Editing a nanobody against UPF0303 protein EBL_c07310

The target was UPF0303 protein EBL_c07310 from Enterobacteriaceae.

Target sequence: MTPEQPTLEQQIALCDAQRQRTWLSHFDNHDAWALGNTLYQAAREAGYPMAIDITVNRVCLFSALLPGASGENIDWVRRKRNLVELLGISSWEAGLMLEQRQTTLEARYGVSCRDFAPYGGSYPLQLTGCGIIGTVTVSGAPQRDDHNLVVRTLWAAAGQPLSQWQPVPAR

Starting nanobody, numbered sequentially: EVQLVESGGGLVQPGGSLRLSCVGSGRSFIIYSMGWYRQAPGQEPEFLARIYILGKTDYADSVKGRFTISRDLAKSTVYLQMDYLKPEDTAVYYCNARNFLTDETAWGQGTQVTVSS

Predicted complex (target, then binder):
Amino acid sequence: MTPEQPTLEQQIALCDAQRQRTWLSHFDNHDAWALGNTLYQAAREAGYPMAIDITVNRVCLFSALLPGASGENIDWVRRKRNLVELLGISSWEAGLMLEQRQTTLEARYGVSCRDFAPYGGSYPLQLTGCGIIGTVTVSGAPQRDDHNLVVRTLWAAAGQPLSQWQPVPAR
Amino acid sequence: EVQLVESGGGLVQPGGSLRLSCVGSGRSFIIYSMGWYRQAPGQEPEFLARIYILGKTDYADSVKGRFTISRDLAKSTVYLQMDYLKPEDTAVYYCNARNFLTDETAWGQGTQVTVSS
């Protein structure tokens, strides 16, 4: 298979496919603890110095820092989460959409990069029958790896076959 | 790499019950989905049940309602409760673990279940 870079349209379609496949049928505070610990262990196994946040209905249900993560990572978490809360799509997909539309957060949405970040690592927490109930956010690896860790974890949690998993490509 | 050991197999009469256990060593189960398969002589392996990282379960139609998968993360153990056993359930039963990060799988050695009068 050639290593040809996918078009922006193809990359956005992959993000849309990910969103369609990452709906959870149930999610309560016990699930937030389990998901947070899963992400923590996954980040530890991968060697990522990562901040992790799970926020539901604007309440933090899980927050952790792996060794090597700092207050800067916590600030990245906040800004990525804010964008997902605004747009209802991942912070990675939001970055692709801004590029496709040749615009900025400020020009299109009237918000500042001080409080919003269009970089991978935050993802909508989607509950069947309810819609988006919150966010899952990490920061500490390259933005593609941040995004893919969160989405692959939610893909697995949703019971989707890992054989059908596709990571987003390098940019 | 996680190591898996099954136990709880044996001989049981039709209509009886067994509970299989699969104990893992070396790694936390929280990043693994755990599954049960079986294989009768001369047959392809058959998927039975899987428990995913947040506890969602999935079952093959052939065992739905009779078999129940569960786990105890603190004991690194996954279980298969098998009720209303039939002679056609006779097989070697295997535990499977799949690491969701690496897609690597591990299998146990198997435990024999024989359903016979």

Binding was never measured, and every structure and outcome described here is a computed prediction.

The first mutant carried I30H in CDR1, and its predicted binding was stronger. The starting nanobody had no reliable placement on the target, whereas His30 lay against target Asn37 and Thr38 and made a backbone hydrogen bond to Thr38. Histidine may suit this polar patch better than isoleucine does. This mutant became the template, the best design so far and the basis for further edits.

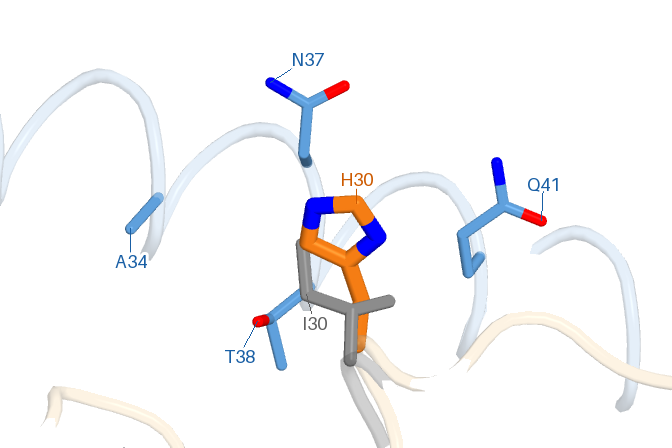
I30H beside target Ala34, Asn37, Thr38 and Gln41, with the old side chain gray, the new one orange and target residues blue. Only one of the repeated predictions is pictured each time, with dashes for its possible hydrogen bonds; only those that persist from model to model count as bonds in the text.

With F100N in CDR3, predicted affinity decreased sharply. The binder's Phe100 had rested on target Thr38, Arg152, Thr153 and Ala156, with a backbone hydrogen bond to Arg152. The mutant could not be docked convincingly, probably because a small amide cannot replace the ring's nonpolar surface. Phe100 stayed.

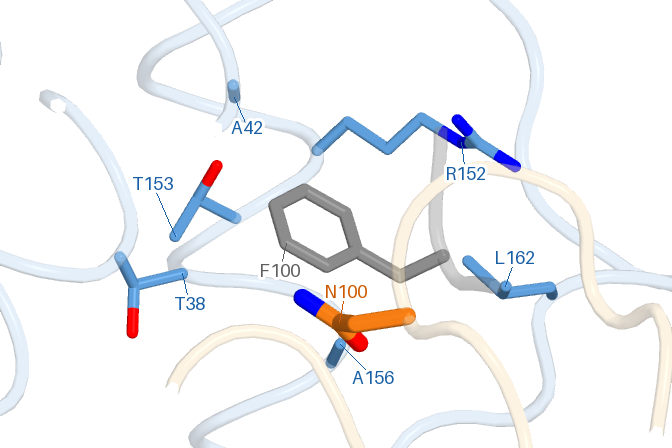
F100N among target Thr38, Arg152, Thr153 and Ala156.

Combining R27Y, S28A, I53Y and F100D made predicted binding much weaker. In the template, Arg27 formed a salt bridge with target Glu45, Ser28 met target Gln41, and Ile53 in CDR2 lay on target Thr153, Ala156 and Ala157. No dependable complex remained, and the edits were dropped. Burying a charge at position 100 was a plausible cost, though any of the four could have contributed.

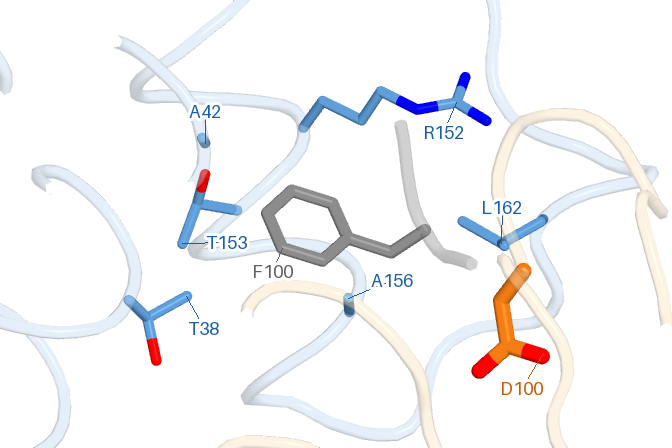
F100D overlaid on the template's pose, near target Thr38, Arg152 and Ala156.

K56S in CDR2 brought a large decrease in predicted affinity. The binder's Lys56 had only grazed target Ala158 and Gly159, yet serine left the nanobody's placement uncertain. Such light contacts do not explain the effect. Lysine was retained.

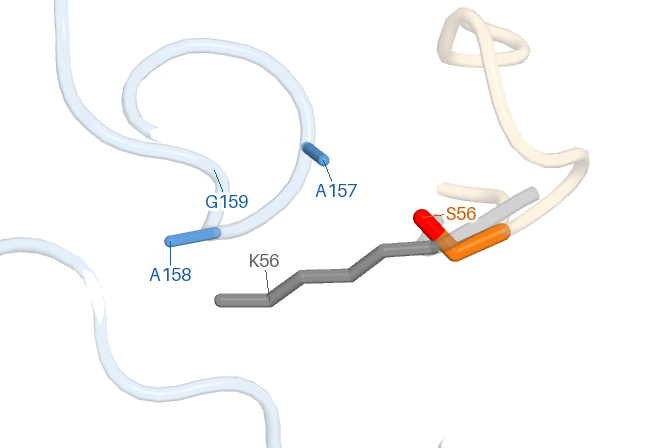
K56S next to target Ala157, Ala158 and Gly159.

The mutant with I53T, R98H and F100M was predicted to bind far more weakly and was set aside. It had no clear binding mode. The binder's Arg98 had made no consistent contact, but Ile53 and Phe100 had both covered target Thr153 and Ala156. A smaller, polar threonine and a flexible methionine may have covered that helix less well.

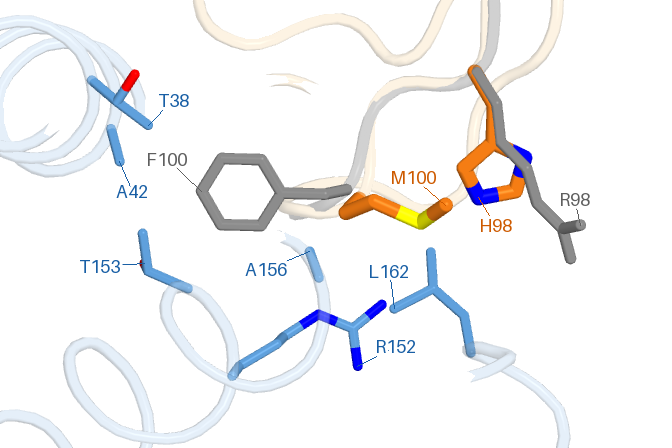
F100M and R98H overlaid on the template's pose, with target Arg152, Thr153, Ala156 and Leu162.

R27K and Y52R together increased predicted affinity. The binder's Lys27 preserved the salt bridge to target Glu45. In CDR2, Tyr52 had only brushed target Ala156, whereas Arg52 settled against target Gly159. Elsewhere, binder His30 gained contact with target Gln41, and binder Lys56 formed a hydrogen bond to target Ser25. The benefit may therefore have been spread across the interface. Both edits entered the template.

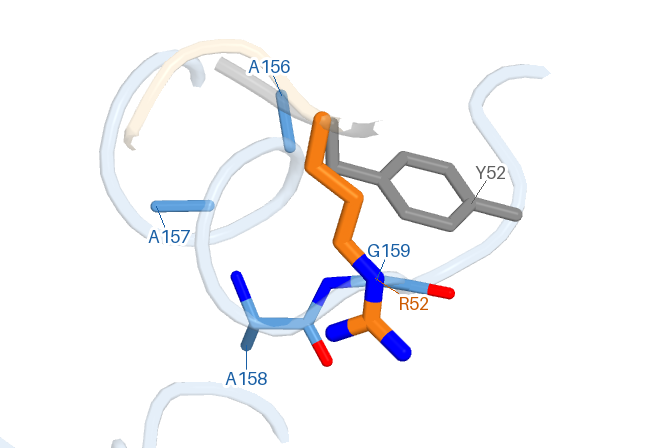
Y52R alongside target Ala156, Ala157, Ala158 and Gly159.

After S28T, R52Q, F100Y and D103Y, predicted binding was much weaker. The binder's Thr28 still met target Gln41. In CDR3, Tyr100 kept the phenylalanine's contacts and added a hydrogen bond to target Thr153, while Tyr103 stayed on target Leu162 and bonded to its backbone. However, binder Gln52 made no lasting contact, and Lys56 lost its bond to target Ser25. New hydrogen bonds need not bring a net gain, since polar groups must shed water to form them. The template was unchanged.

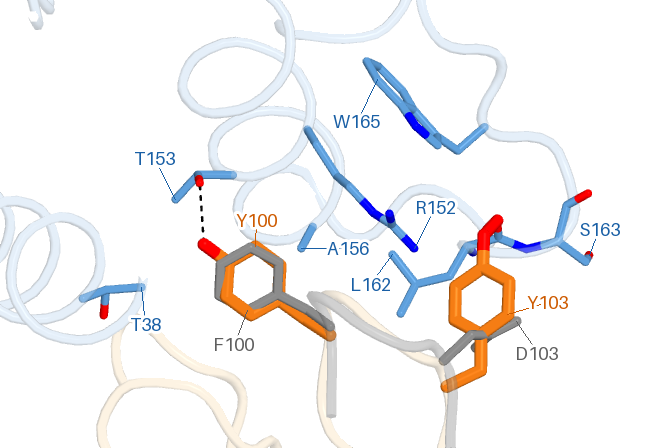
F100Y and D103Y with target Thr38, Arg152, Thr153, Ala156 and Leu162.

Predicted affinity decreased steeply with K27R, R52A and L101F, and none was carried forward. The binder's Leu101 had touched target Ala42 and made a backbone hydrogen bond to target Arg152, but the mutant could not be placed reliably. Arginine had already served at position 27, so suspicion fell on the larger ring at 101 or on removing the Arg52 side chain that reached target Gly159.

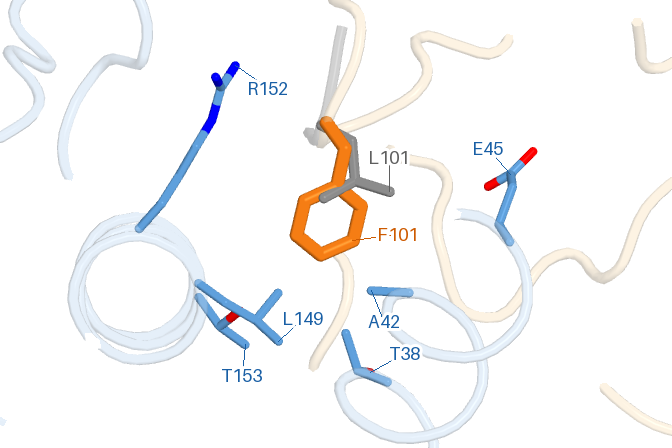
L101F near target Thr38, Ala42, Leu149 and Arg152.

I31S, R52Q, I53S and D103F gave far weaker predicted binding. In the template, Ile31 lay on target Gln41, Ala42 and Glu45, Arg52 on Gly159, Ile53 on Ala156 and Ala157, and Asp103 on Leu162. Exchanging two isoleucines for serines removed much nonpolar surface, which may be why no credible complex emerged. The mutant was discarded.

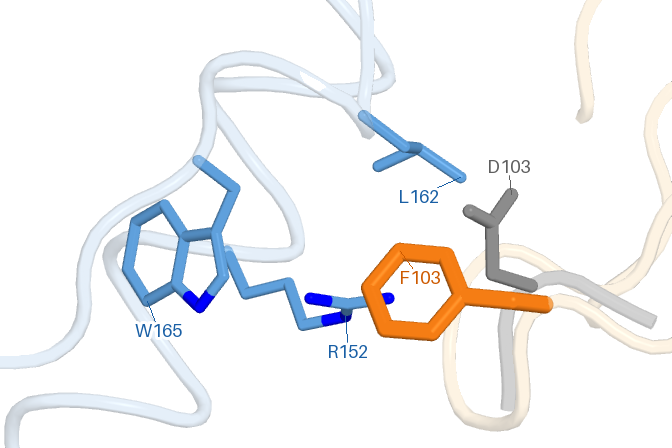
D103F overlaid on the template's pose, beside target Arg152, Leu162 and Trp165.

I31L, F100I and L101F gave stronger predicted binding and formed the new template. Where binder Leu101 had leaned only on target Ala42, Phe101 also reached Thr38, Leu149 and Arg152. The smaller Ile100 retained target Thr153 and Ala156, and both CDR3 positions kept their backbone hydrogen bonds to Arg152. Binder Leu31 held target Gln41 and Ala42, and Leu54 gained target Phe27, while His30 lost target Gln41 and Ile53 lost target Ala156. L101F had earlier belonged to a losing combination, so its ring perhaps needed a smaller neighbor at 100, although no mutant isolated that pairing.

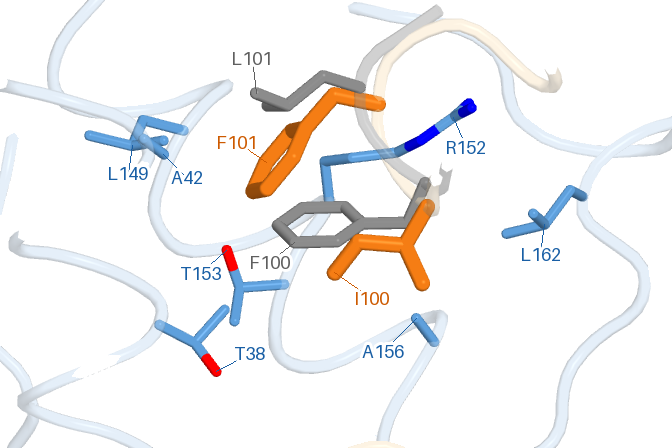
F100I and L101F among target Thr38, Ala42, Leu149, Arg152, Thr153 and Ala156.

Pairing S28A with R52M decreased predicted affinity. The binder's Ala28 no longer engaged target Gln41. Met52 still lay on target Gly159 but lacked the hydrogen bond that Arg52 made in this template to the backbone of target Ala158. Binder Lys56 switched to that backbone from target Ser25, and binder Asp103 gained a salt bridge with target Arg152. These gains apparently fell short of the losses, and the template stood.

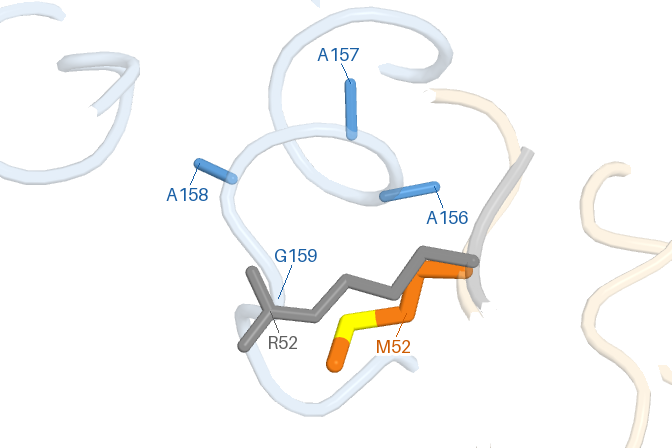
R52M beside target Ala157, Ala158 and Gly159.

With L31T, R52F and F101D, predicted binding became far weaker, and the edits were rejected. The nanobody had no well-defined position. Its Asp101 would put a charge where a ring had covered target Ala42 and Leu149, Phe52 could not donate a side-chain hydrogen bond to target Ala158, and Thr31 offered less surface to target Gln41 and Ala42. Each was a possible cause.

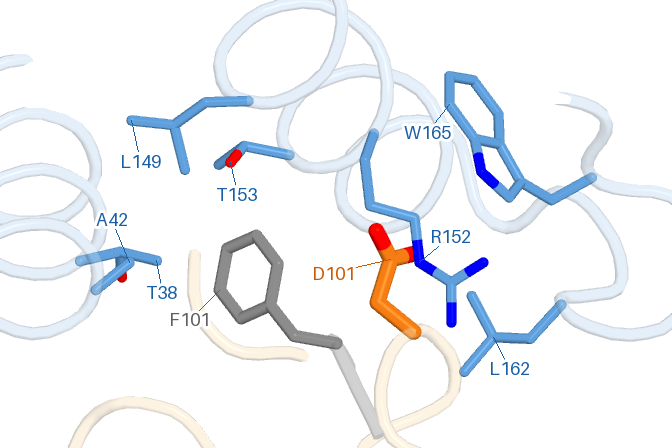
F101D overlaid on the template's pose, with target Thr38, Ala42, Leu149 and Arg152.

Predicted affinity increased with K27R, R52N, I53L and E104K, and all four joined the template. The binder's Ile53 had been touching only target Ala157, whereas Leu53 reached Leu35, Thr38, Ala156 and Ala157. Leucine branches farther from the backbone, which may help it span the two helices. Binder Asn52 bonded to the backbone of target Ala157, replacing arginine's contacts with Ala158 and Gly159. Binder Arg27 kept the salt bridge and also lay against target Glu45, while position 104 had no stable contact before or after. Elsewhere, binder Leu54 traded target Ala34 for Asp31, and target Thr153 passed from binder Ile100 to Phe101. The Lys56 bond to target Ser25 disappeared, suggesting it was dispensable.

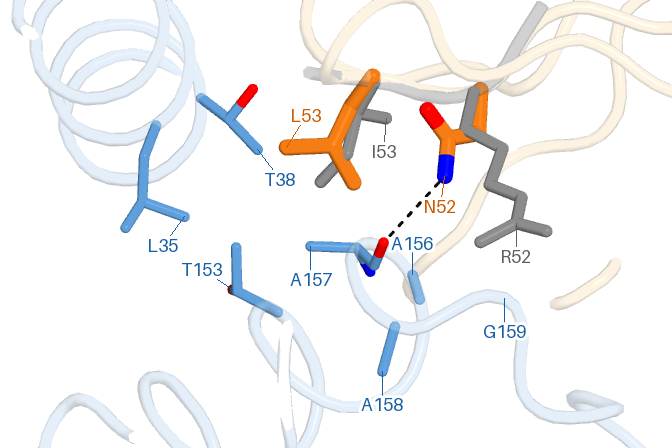
I53L and R52N near target Leu35, Thr38, Ala156, Ala157 and Gly159.

The L53R and I100P mutant had much weaker predicted binding and was not kept. No trustworthy complex was found. The binder's Arg53 would bring a long, charged side chain into the largely nonpolar site leucine had filled. Proline lacks an amide hydrogen and constrains the loop, so it may have disturbed the backbone bond from position 100 to target Arg152.

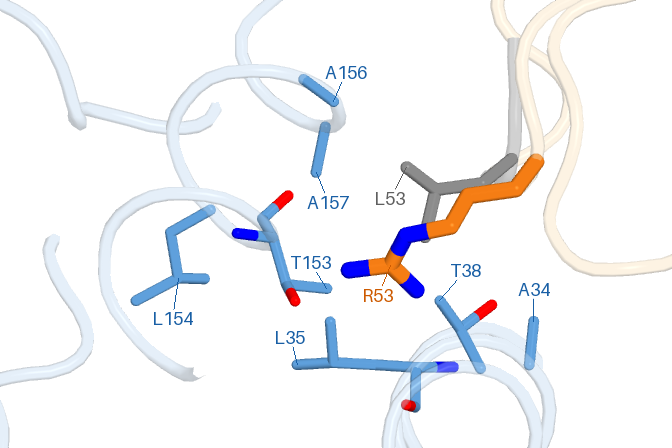
L53R overlaid on the template's pose, among target Leu35, Thr38, Ala156 and Ala157.

A large decrease in predicted affinity followed L31S, L54Y, F101E and D103Q, leaving the template as it was. There, Leu54 sat on target Phe27, Asp31, Leu35 and Ala157, Leu31 and Phe101 shared target Ala42, and Asp103 met target Leu162. The mutant lacked a reliable placement. Polar replacements at 31 and 101 were again likely costs, but the roles of the other edits could not be separated.

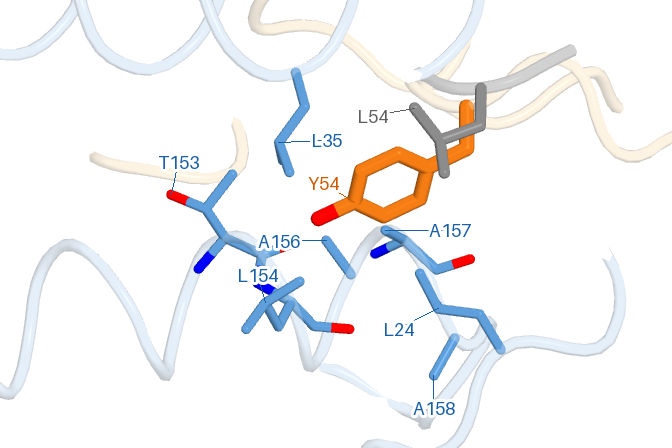
L54Y overlaid on the template's pose, near target Leu24, Leu35 and Ala157.

L53W alone made predicted binding far weaker, so leucine stayed. The binder's Leu53 had fitted among target Leu35, Thr38, Ala156 and Ala157, whereas the mutant could not be positioned with confidence. Tryptophan is also hydrophobic, so its size or shape was the likely obstacle.

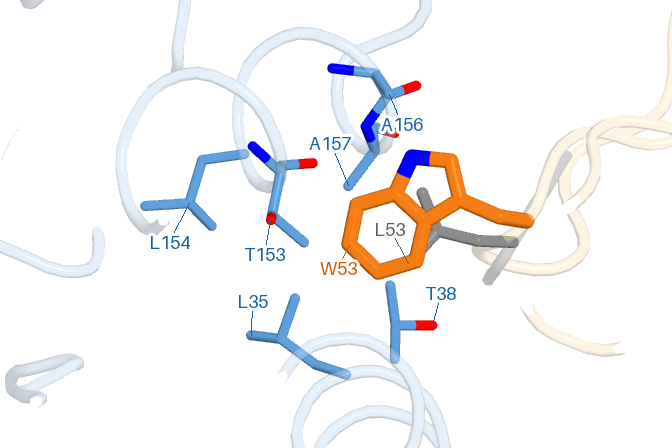
L53W overlaid on the template's pose, with target Leu35, Thr38, Ala156 and Ala157.

The best design overall carried I30H, I31L, Y52N, I53L, F100I, L101F and E104K, and its predicted binding was far stronger than that of the starting nanobody.

Final sequence: EVQLVESGGGLVQPGGSLRLSCVGSGRSFHLYSMGWYRQAPGQEPEFLARINLLGKTDYADSVKGRFTISRDLAKSTVYLQMDYLKPEDTAVYYCNARNIFTDKTAWGQGTQVTVSS

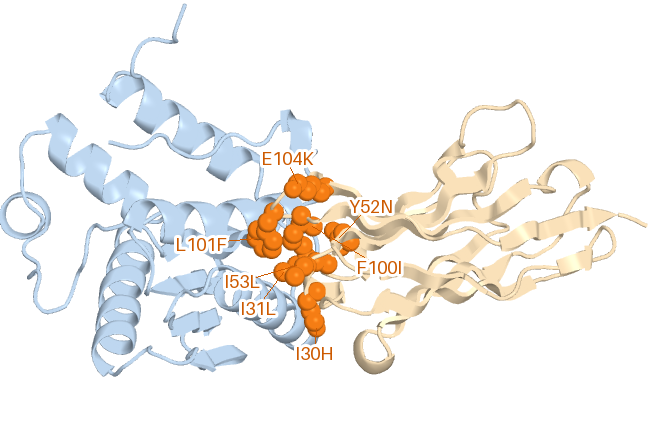
The whole final complex, with the target pale blue, the binder pale orange and side chains that differ from the start as orange spheres.

The predictions favored a binder that covered two target helices, around Thr38 and Ala156, with well-fitted nonpolar side chains. On the binder, this meant leucines at 31, 53 and 54, and Ile100 beside an aromatic Phe101, both making backbone hydrogen bonds to target Arg152. Around that core, they favored polar binder residues: histidine at 30 against target Asn37 and Thr38, a positive charge at 27 for target Glu45, serine at 28 by target Gln41, and a hydrogen bond donor at 52 able to reach the backbone of target Ala157 or Ala158. Only the gain from His30 was shown in isolation, and the other gains belonged to combinations.

Single edits argued against tryptophan at 53, asparagine at 100 and serine in place of Lys56. With less certainty, combined edits argued against small polar residues at 31 or 53, charges at 53, 100 or 101, and proline at 100. Overall, the predictions favored a close fit in the nonpolar core over simply adding bulk or hydrogen bonds.